Designing a nanobody against the toluene 1,2-dioxygenase system ferredoxin subunit

The target is the toluene 1,2-dioxygenase system ferredoxin subunit from Actinomycetes.

Target sequence: MALQIACTTDDLGPEEAKLVELVGAAGTVPVAVVRDADGEFHAISDVCSHGAVSLSDGEVEGCLVECWLHGSQFDLRTGRPLQLPAIKPVPVYPVSVEDGNVLVDVDATVAVAS

Starting nanobody, numbered sequentially along the chain: QVQLQESGGGLVQPGGSLRLSCIASGRTFDKLVFGWFRQVPGKERTFVSGISTEFDYAYYVNSVKGRFTISRDRAKNTVYLQMNSLKPEDTAVYYCAAKQKGKRGMYWGQGTQVTVSS

All structures and binding effects described here are predicted by computer, and none has been measured.

Q: The first candidate combines p.Val33Asn in CDR1, p.Glu54Thr in CDR2 and p.Gly102Phe in CDR3. Val33 touches target Asp57 and Trp68, Glu54 hydrogen-bonds to the target's Leu19 backbone, and Gly102 bonds backbone to backbone with target Asp57. How does it compare with the starting design, our incumbent?

A: Predicted affinity falls sharply. The model finds no reliable binding arrangement, and no single replacement can be blamed.

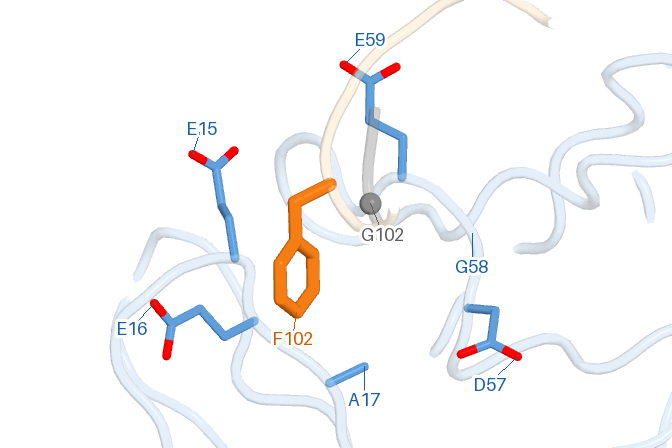
The p.Gly102Phe site near target Asp57, Gly58 and Glu59, with the old side chain gray, the new one orange and target residues blue. Here and below, any dashes link polar atoms that lie close in one sampled model; a bond that most other predictions lack is treated as absent in the text.

Q: In CDR2, Tyr57 lies against target Glu21 and Pro30 and hydrogen-bonds to that glutamate. What does p.Tyr57Phe do?

A: This candidate is much less likely to bind, by the model, and its placement is uncertain. Only a hydroxyl is removed, which suggests that this position needs a polar tip.

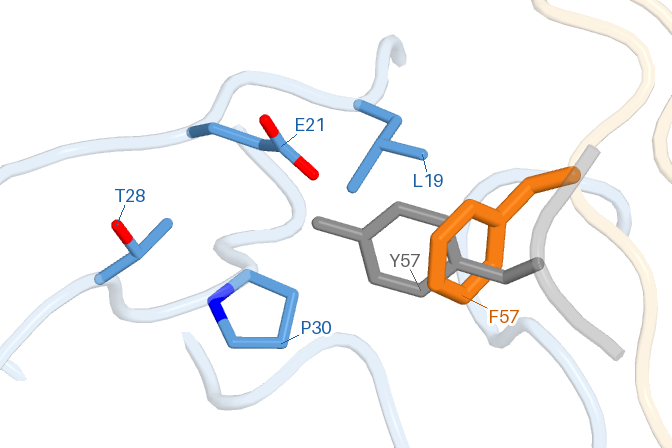
The p.Tyr57Phe site with target Leu19, Glu21 and Pro30.

Q: What happens with p.Gly102Thr alone, where the binder's backbone bonds to that of target Asp57?

A: It is predicted to be deleterious, and no dependable complex emerges. Glycine allows backbone shapes that other residues resist, and the loop may need one here.

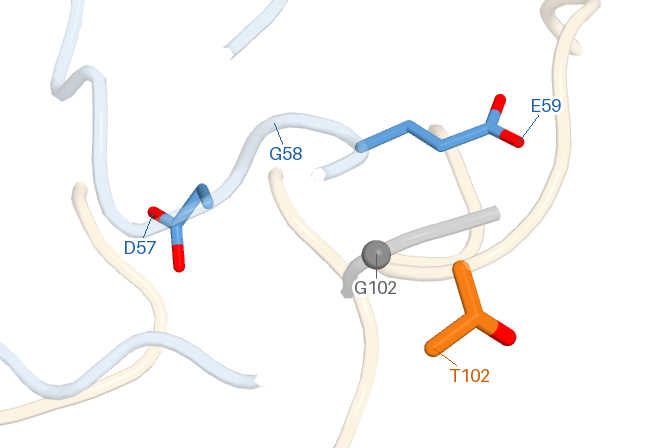
The p.Gly102Thr site with target Asp57, Gly58 and Glu59.

Q: In CDR2, Phe55 touches target Leu19 and Glu21, Tyr57 meets target Glu21 and Pro30, and Tyr59 covers target Ala52, Val53 and Ser54. How do p.Phe55Glu, p.Tyr57Arg and p.Tyr59Thr fare together?

A: Predicted affinity falls, and the binder cannot be placed with confidence. Losing so much aromatic surface at once may be costly, but the individual effects cannot be separated.

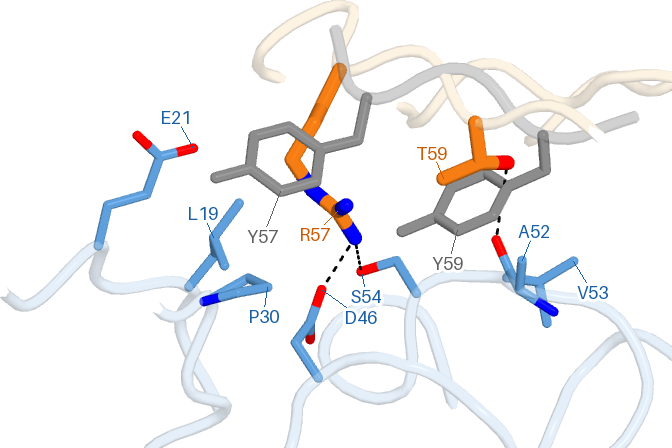
The p.Tyr57Arg and p.Tyr59Thr sites with target Glu21, Pro30, Asp46 and Val53.

Q: What if p.Phe55Leu alone replaces the ring beside target Leu19 and Glu21?

A: Predicted affinity rises, and this candidate becomes the incumbent. Leu55 nestles against target Leu19 and Val20, perhaps fitting that nonpolar stretch of strand better than a rigid ring. Elsewhere, binder Glu54 reaches target Lys18, binder Tyr59 bonds to target Asp46, and binder Lys101 bonds to the target's Ala17 backbone. Binder Thr53 loses some packing against target Asp57.

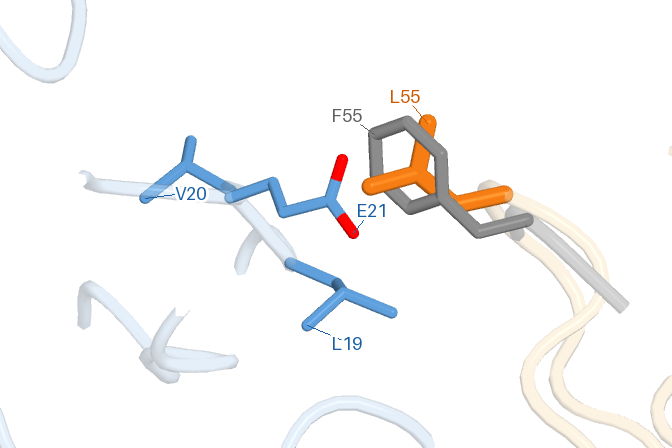
The p.Phe55Leu site with target Leu19, Val20 and Glu21.

Q: Thr53 in CDR2 and Gly102 both hydrogen-bond to target Asp57, while Arg104 in CDR3 forms salt bridges with target Glu59, Glu61 and Glu66. What follows from p.Thr53Met, p.Gly102Ser and p.Arg104Gly?

A: The combination is predicted to be strongly deleterious and yields no trustworthy complex. Removing the positive charge from an acidic patch is a plausible cause, though either other replacement could contribute.

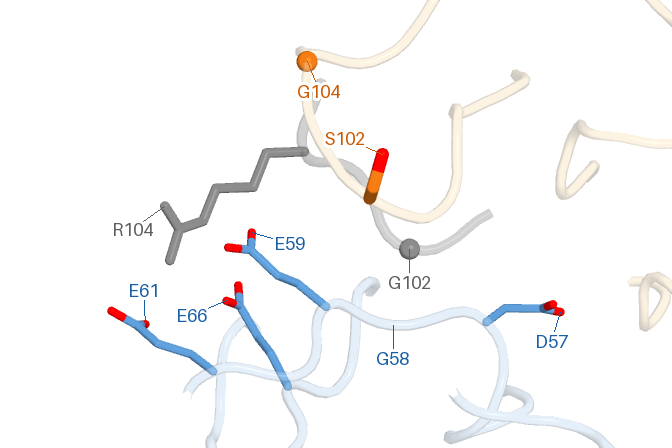
The p.Arg104Gly and p.Gly102Ser sites, laid onto the earlier design's pose, with target Asp57, Glu59, Glu61 and Glu66.

Q: Glu54 touches target Lys18 and bonds to the target's Leu19 backbone, Leu55 meets target Leu19 and Val20, and Arg104 pairs with the target's glutamates. How does a candidate with p.Glu54Asp, p.Leu55Thr and p.Arg104Thr do?

A: By the model, it is less likely to bind. Asp54 keeps the backbone bond but sits near the like charge of target Asp57. Thr55 gives up target Val20 and hydrogen-bonds to target Glu21, while Thr104 only grazes target Glu59. The lost salt bridges and added repulsion may both matter.

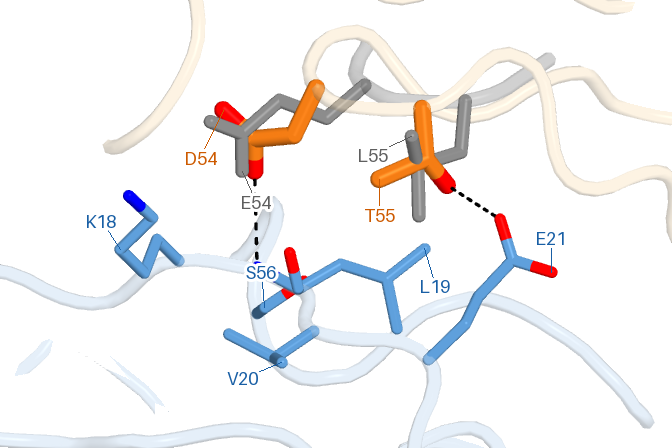
The p.Glu54Asp and p.Leu55Thr sites with target Lys18, Leu19, Val20 and Glu21.

Q: Ser52 in CDR2 just brushes target Leu19, Ser54 and Asp57. What is the effect of p.Ser52Phe?

A: Predicted affinity drops steeply, with no credible docking. The ring probably overfills a narrow space, so light contact need not mean spare room.

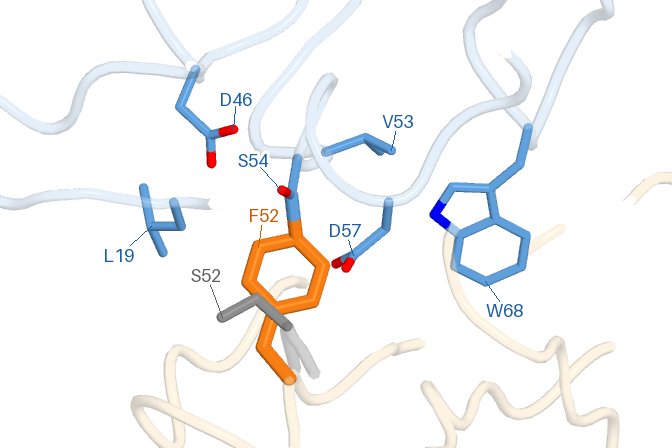
The p.Ser52Phe site with target Leu19, Ser54, Asp57 and Trp68.

Q: Met106 in CDR3 rests against target Trp68. How does p.Met106Phe compare?

A: It is predicted to be neutral, and the incumbent stays. Phe106 also rests on the tryptophan, which seems to accept either hydrophobic partner.

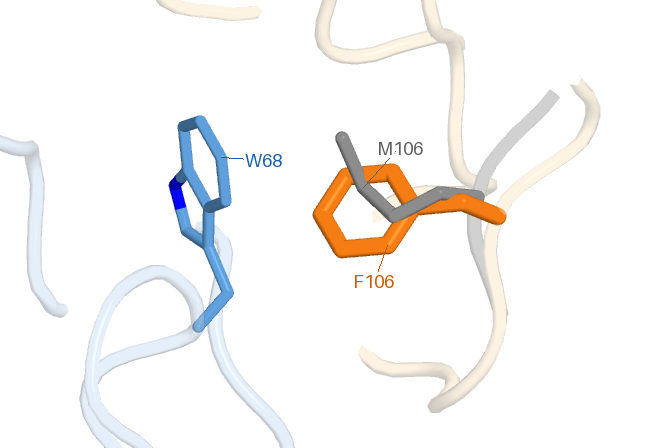
The p.Met106Phe site with target Trp68.

Q: Consider p.Tyr57Ile, p.Tyr59Ala and p.Gly102Asn. Tyr57 now touches target Leu19, Glu21 and Pro30, Tyr59 bonds to target Asp46 and covers target Ala52 through Ser54, and Gly102 bonds to target Asp57. What is the net result?

A: Predicted affinity falls. Ile57 hardly reaches target Leu19, and Ala59 retains only target Val53. Asn102 keeps the backbone bond and adds hydrogen bonds to the backbones of target Ala17, Ser56 and Gly58. The thinner CDR2 contact may contribute, but no replacement is tested separately here.

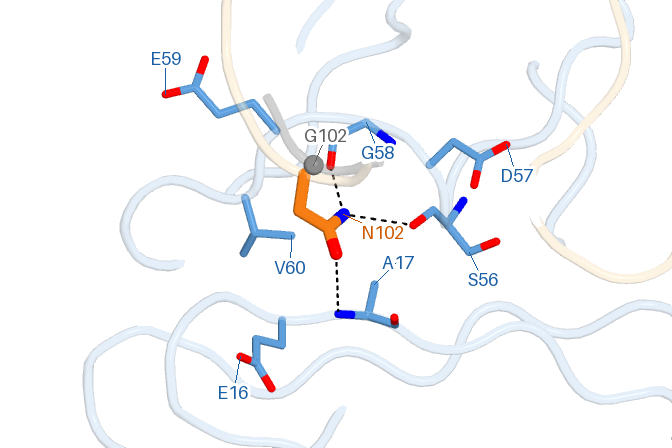
The p.Gly102Asn site with target Ala17, Ser56, Asp57 and Gly58.

Q: What does p.Met106Arg do to the contact with target Trp68?

A: The candidate is far less likely to bind, by the model, which cannot settle on a placement. Arginine can stack on tryptophan, but this site apparently prefers an uncharged, hydrophobic side chain.

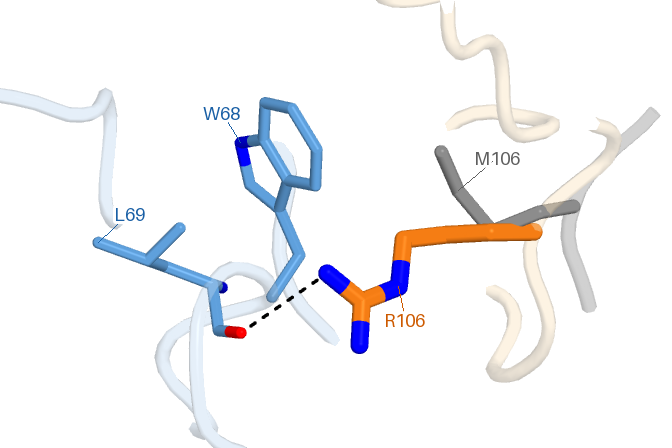
The p.Met106Arg site with target Trp68 and Leu69.

Q: Arg104 forms salt bridges with target Glu59, Glu61 and Glu66. How does p.Arg104Phe fare?

A: A large fall in affinity is predicted, and the binding geometry becomes uncertain. A ring cannot balance the clustered negative charges, and this lone replacement suggests that the arginine is an anchor.

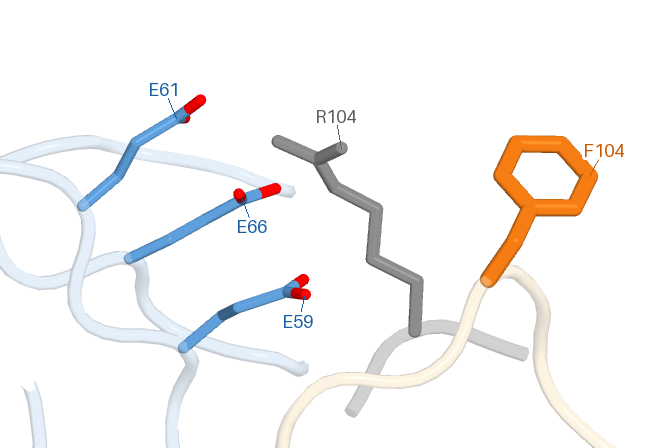
The p.Arg104Phe site with target Glu59, Glu61 and Glu66.

Q: What about p.Ser52Asn, at the serine lightly touching target Leu19, Ser54 and Asp57?

A: It is predicted to be deleterious. Asn52 contacts target Leu19 and hydrogen-bonds to target Ser54 and Asp57. However, binder Thr53, Glu54 and Lys101 lose backbone hydrogen bonds with target Asp57, Leu19 and Ser56, respectively. Even modest extra bulk seems to displace the neighbors.

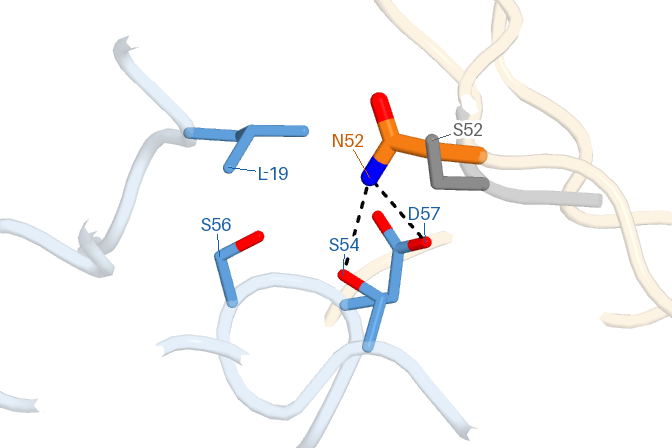
The p.Ser52Asn site with target Leu19, Ser54, Ser56 and Asp57.

Q: Thr53 hydrogen-bonds to target Asp57 through both backbone and side chain. What comes of p.Thr53Gly?

A: Predicted affinity falls. Gly53 makes only faint contact with the aspartate, and even the backbone bond is gone. Glycine may leave the loop too flexible to hold it.

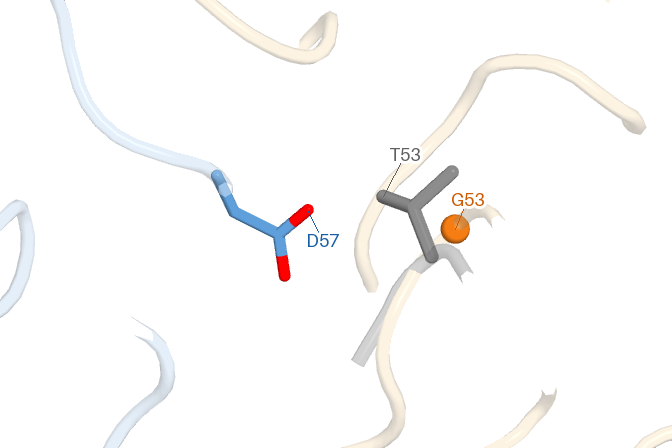
The p.Thr53Gly site with target Asp57.

Q: And what comes of p.Thr53Ala, at the same threonine bonded to target Asp57?

A: This replacement is predicted to be beneficial and joins p.Phe55Leu in the incumbent. Ala53 keeps the backbone bond, so the hydroxyl appears dispensable, and a methyl group may suffice to steady the loop. The contacts do not explain the gain, since binder Tyr59 loses its bond to target Asp46 and binder Lys101 its salt bridge to target Asp57.

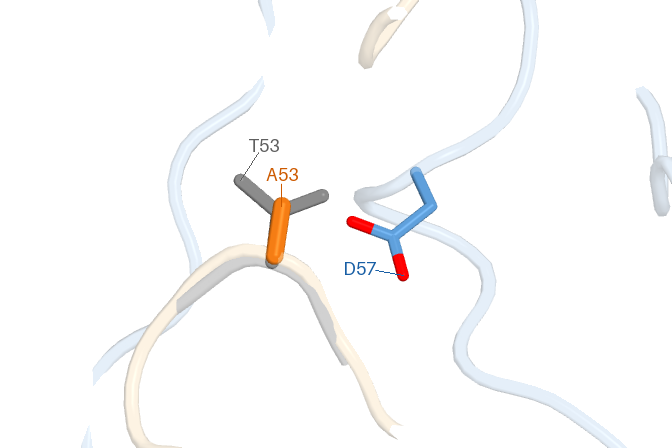
The p.Thr53Ala site with target Asp57.

Q: Gly102 still bonds to the backbone of target Asp57. How does p.Gly102Asn perform by itself?

A: The model makes this candidate less likely to bind. Asn102 preserves that bond and again adds others to the backbones of target Ala17, Ser56 and Gly58. Those contacts do not account for the decline, which may reflect loop strain or the cost of burying a polar group.

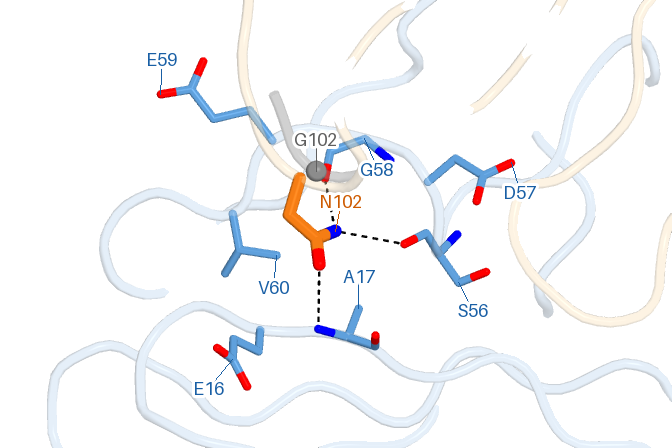
The p.Gly102Asn site with target Ala17, Ser56, Asp57 and Gly58.

Q: Tyr57 touches target Leu19 and Pro30 and bonds to target Glu21, Tyr59 covers target Ala52 through Ser54, and Gly105 in CDR3 has no stable target contact. What do p.Tyr57Arg, p.Tyr59Asn and p.Gly105Glu do together?

A: Predicted affinity rises, and all three enter the incumbent. Arg57 stays against target Leu19 and Pro30 but trades target Glu21 for a salt bridge and a backbone hydrogen bond with target Asp46. Asn59 keeps target Ala52 and Val53, Glu105 makes no lasting contact, and binder Phe37 gains target Trp68. The new charge pair is an appealing explanation, but the credit belongs to the set, and Arg57 also appeared in an earlier combination that lost ground.

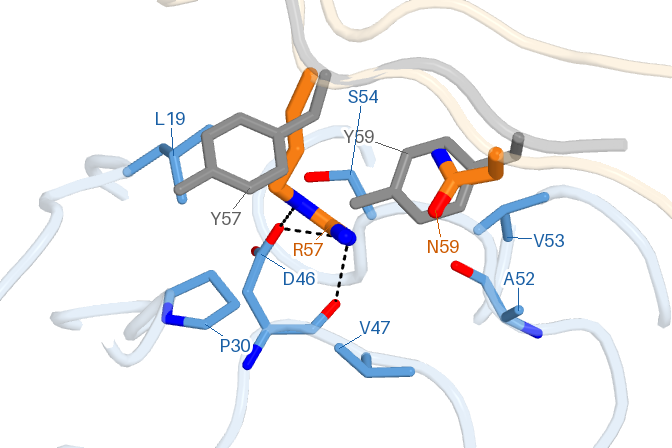
The p.Tyr57Arg and p.Tyr59Asn sites with target Leu19, Pro30, Asp46, Ala52 and Val53.

Q: Lys31 in CDR1 has no persistent contact with the target. What does p.Lys31Arg do?

A: Predicted affinity is essentially unchanged, so the incumbent stays. Arg31 keeps the charge and likewise remains clear of the target.

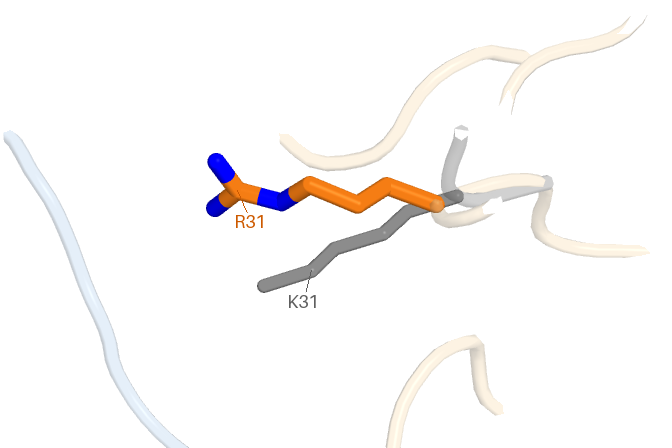
The p.Lys31Arg site, with no target residue close enough to be drawn.

Q: Leu55 now lies along target Leu19, Val20 and Glu21. What is the effect of p.Leu55Glu?

A: It is predicted to be deleterious. Glu55 keeps only target Leu19, and binder Glu54 loses its packing against that residue. A carboxylate probably suits neither the nonpolar surface nor the nearby target Glu21.

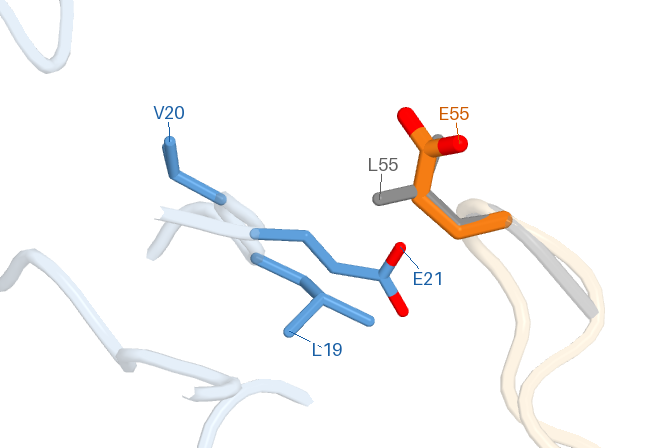
The p.Leu55Glu site with target Leu19, Val20 and Glu21.

The best design overall carries p.Thr53Ala, p.Phe55Leu, p.Tyr57Arg, p.Tyr59Asn and p.Gly105Glu. By the model, it is far more likely to bind than the starting design, and its interface is predicted with confidence.

Final sequence: QVQLQESGGGLVQPGGSLRLSCIASGRTFDKLVFGWFRQVPGKERTFVSGISAELDRANYVNSVKGRFTISRDRAKNTVYLQMNSLKPEDTAVYYCAAKQKGKREMYWGQGTQVTVSS

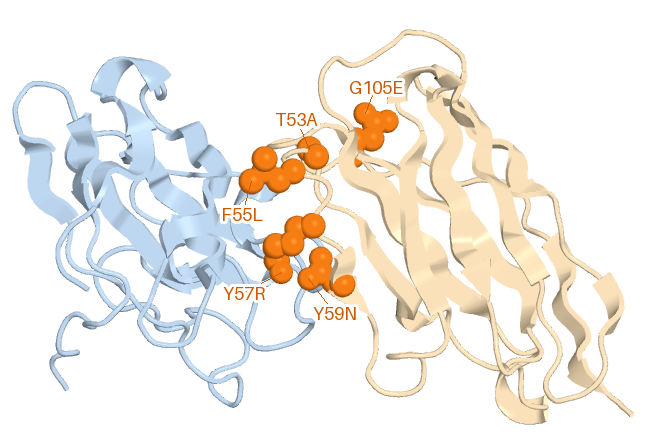
The whole final complex, with the target pale blue, the binder pale orange and the side chains that differ from the start as orange spheres.

The predictions favor a binder that meets this target's acidic patches with well-placed positive charges. Binder Arg104 pairs with target Glu59, Glu61 and Glu66. Binder Arg57 reaches target Asp46, though it is favored only in company with Asn59 and Glu105.

Around target Asp57, the predictions favor small residues that preserve backbone hydrogen bonds: serine at binder position 52, alanine at 53 and glycine at 102. Binder Lys99, Lys101 and Glu54 add bonds to the target backbone, although none is tested alone.

Nonpolar surfaces call for hydrophobic partners, with leucine at binder position 55 against target Leu19 and Val20, and methionine or phenylalanine at 106 against target Trp68. Binder Val33, Phe37 and Phe47 complete the cover over target Trp68 and Leu69.

The predictions disfavor extra bulk at binder positions 52 and 102, glycine at 53, glutamate at 55, a purely nonpolar side chain at 57, loss of the charge at 104 and arginine at 106. Extra hydrogen bonds alone do not guarantee higher predicted affinity, especially when they displace those already in place.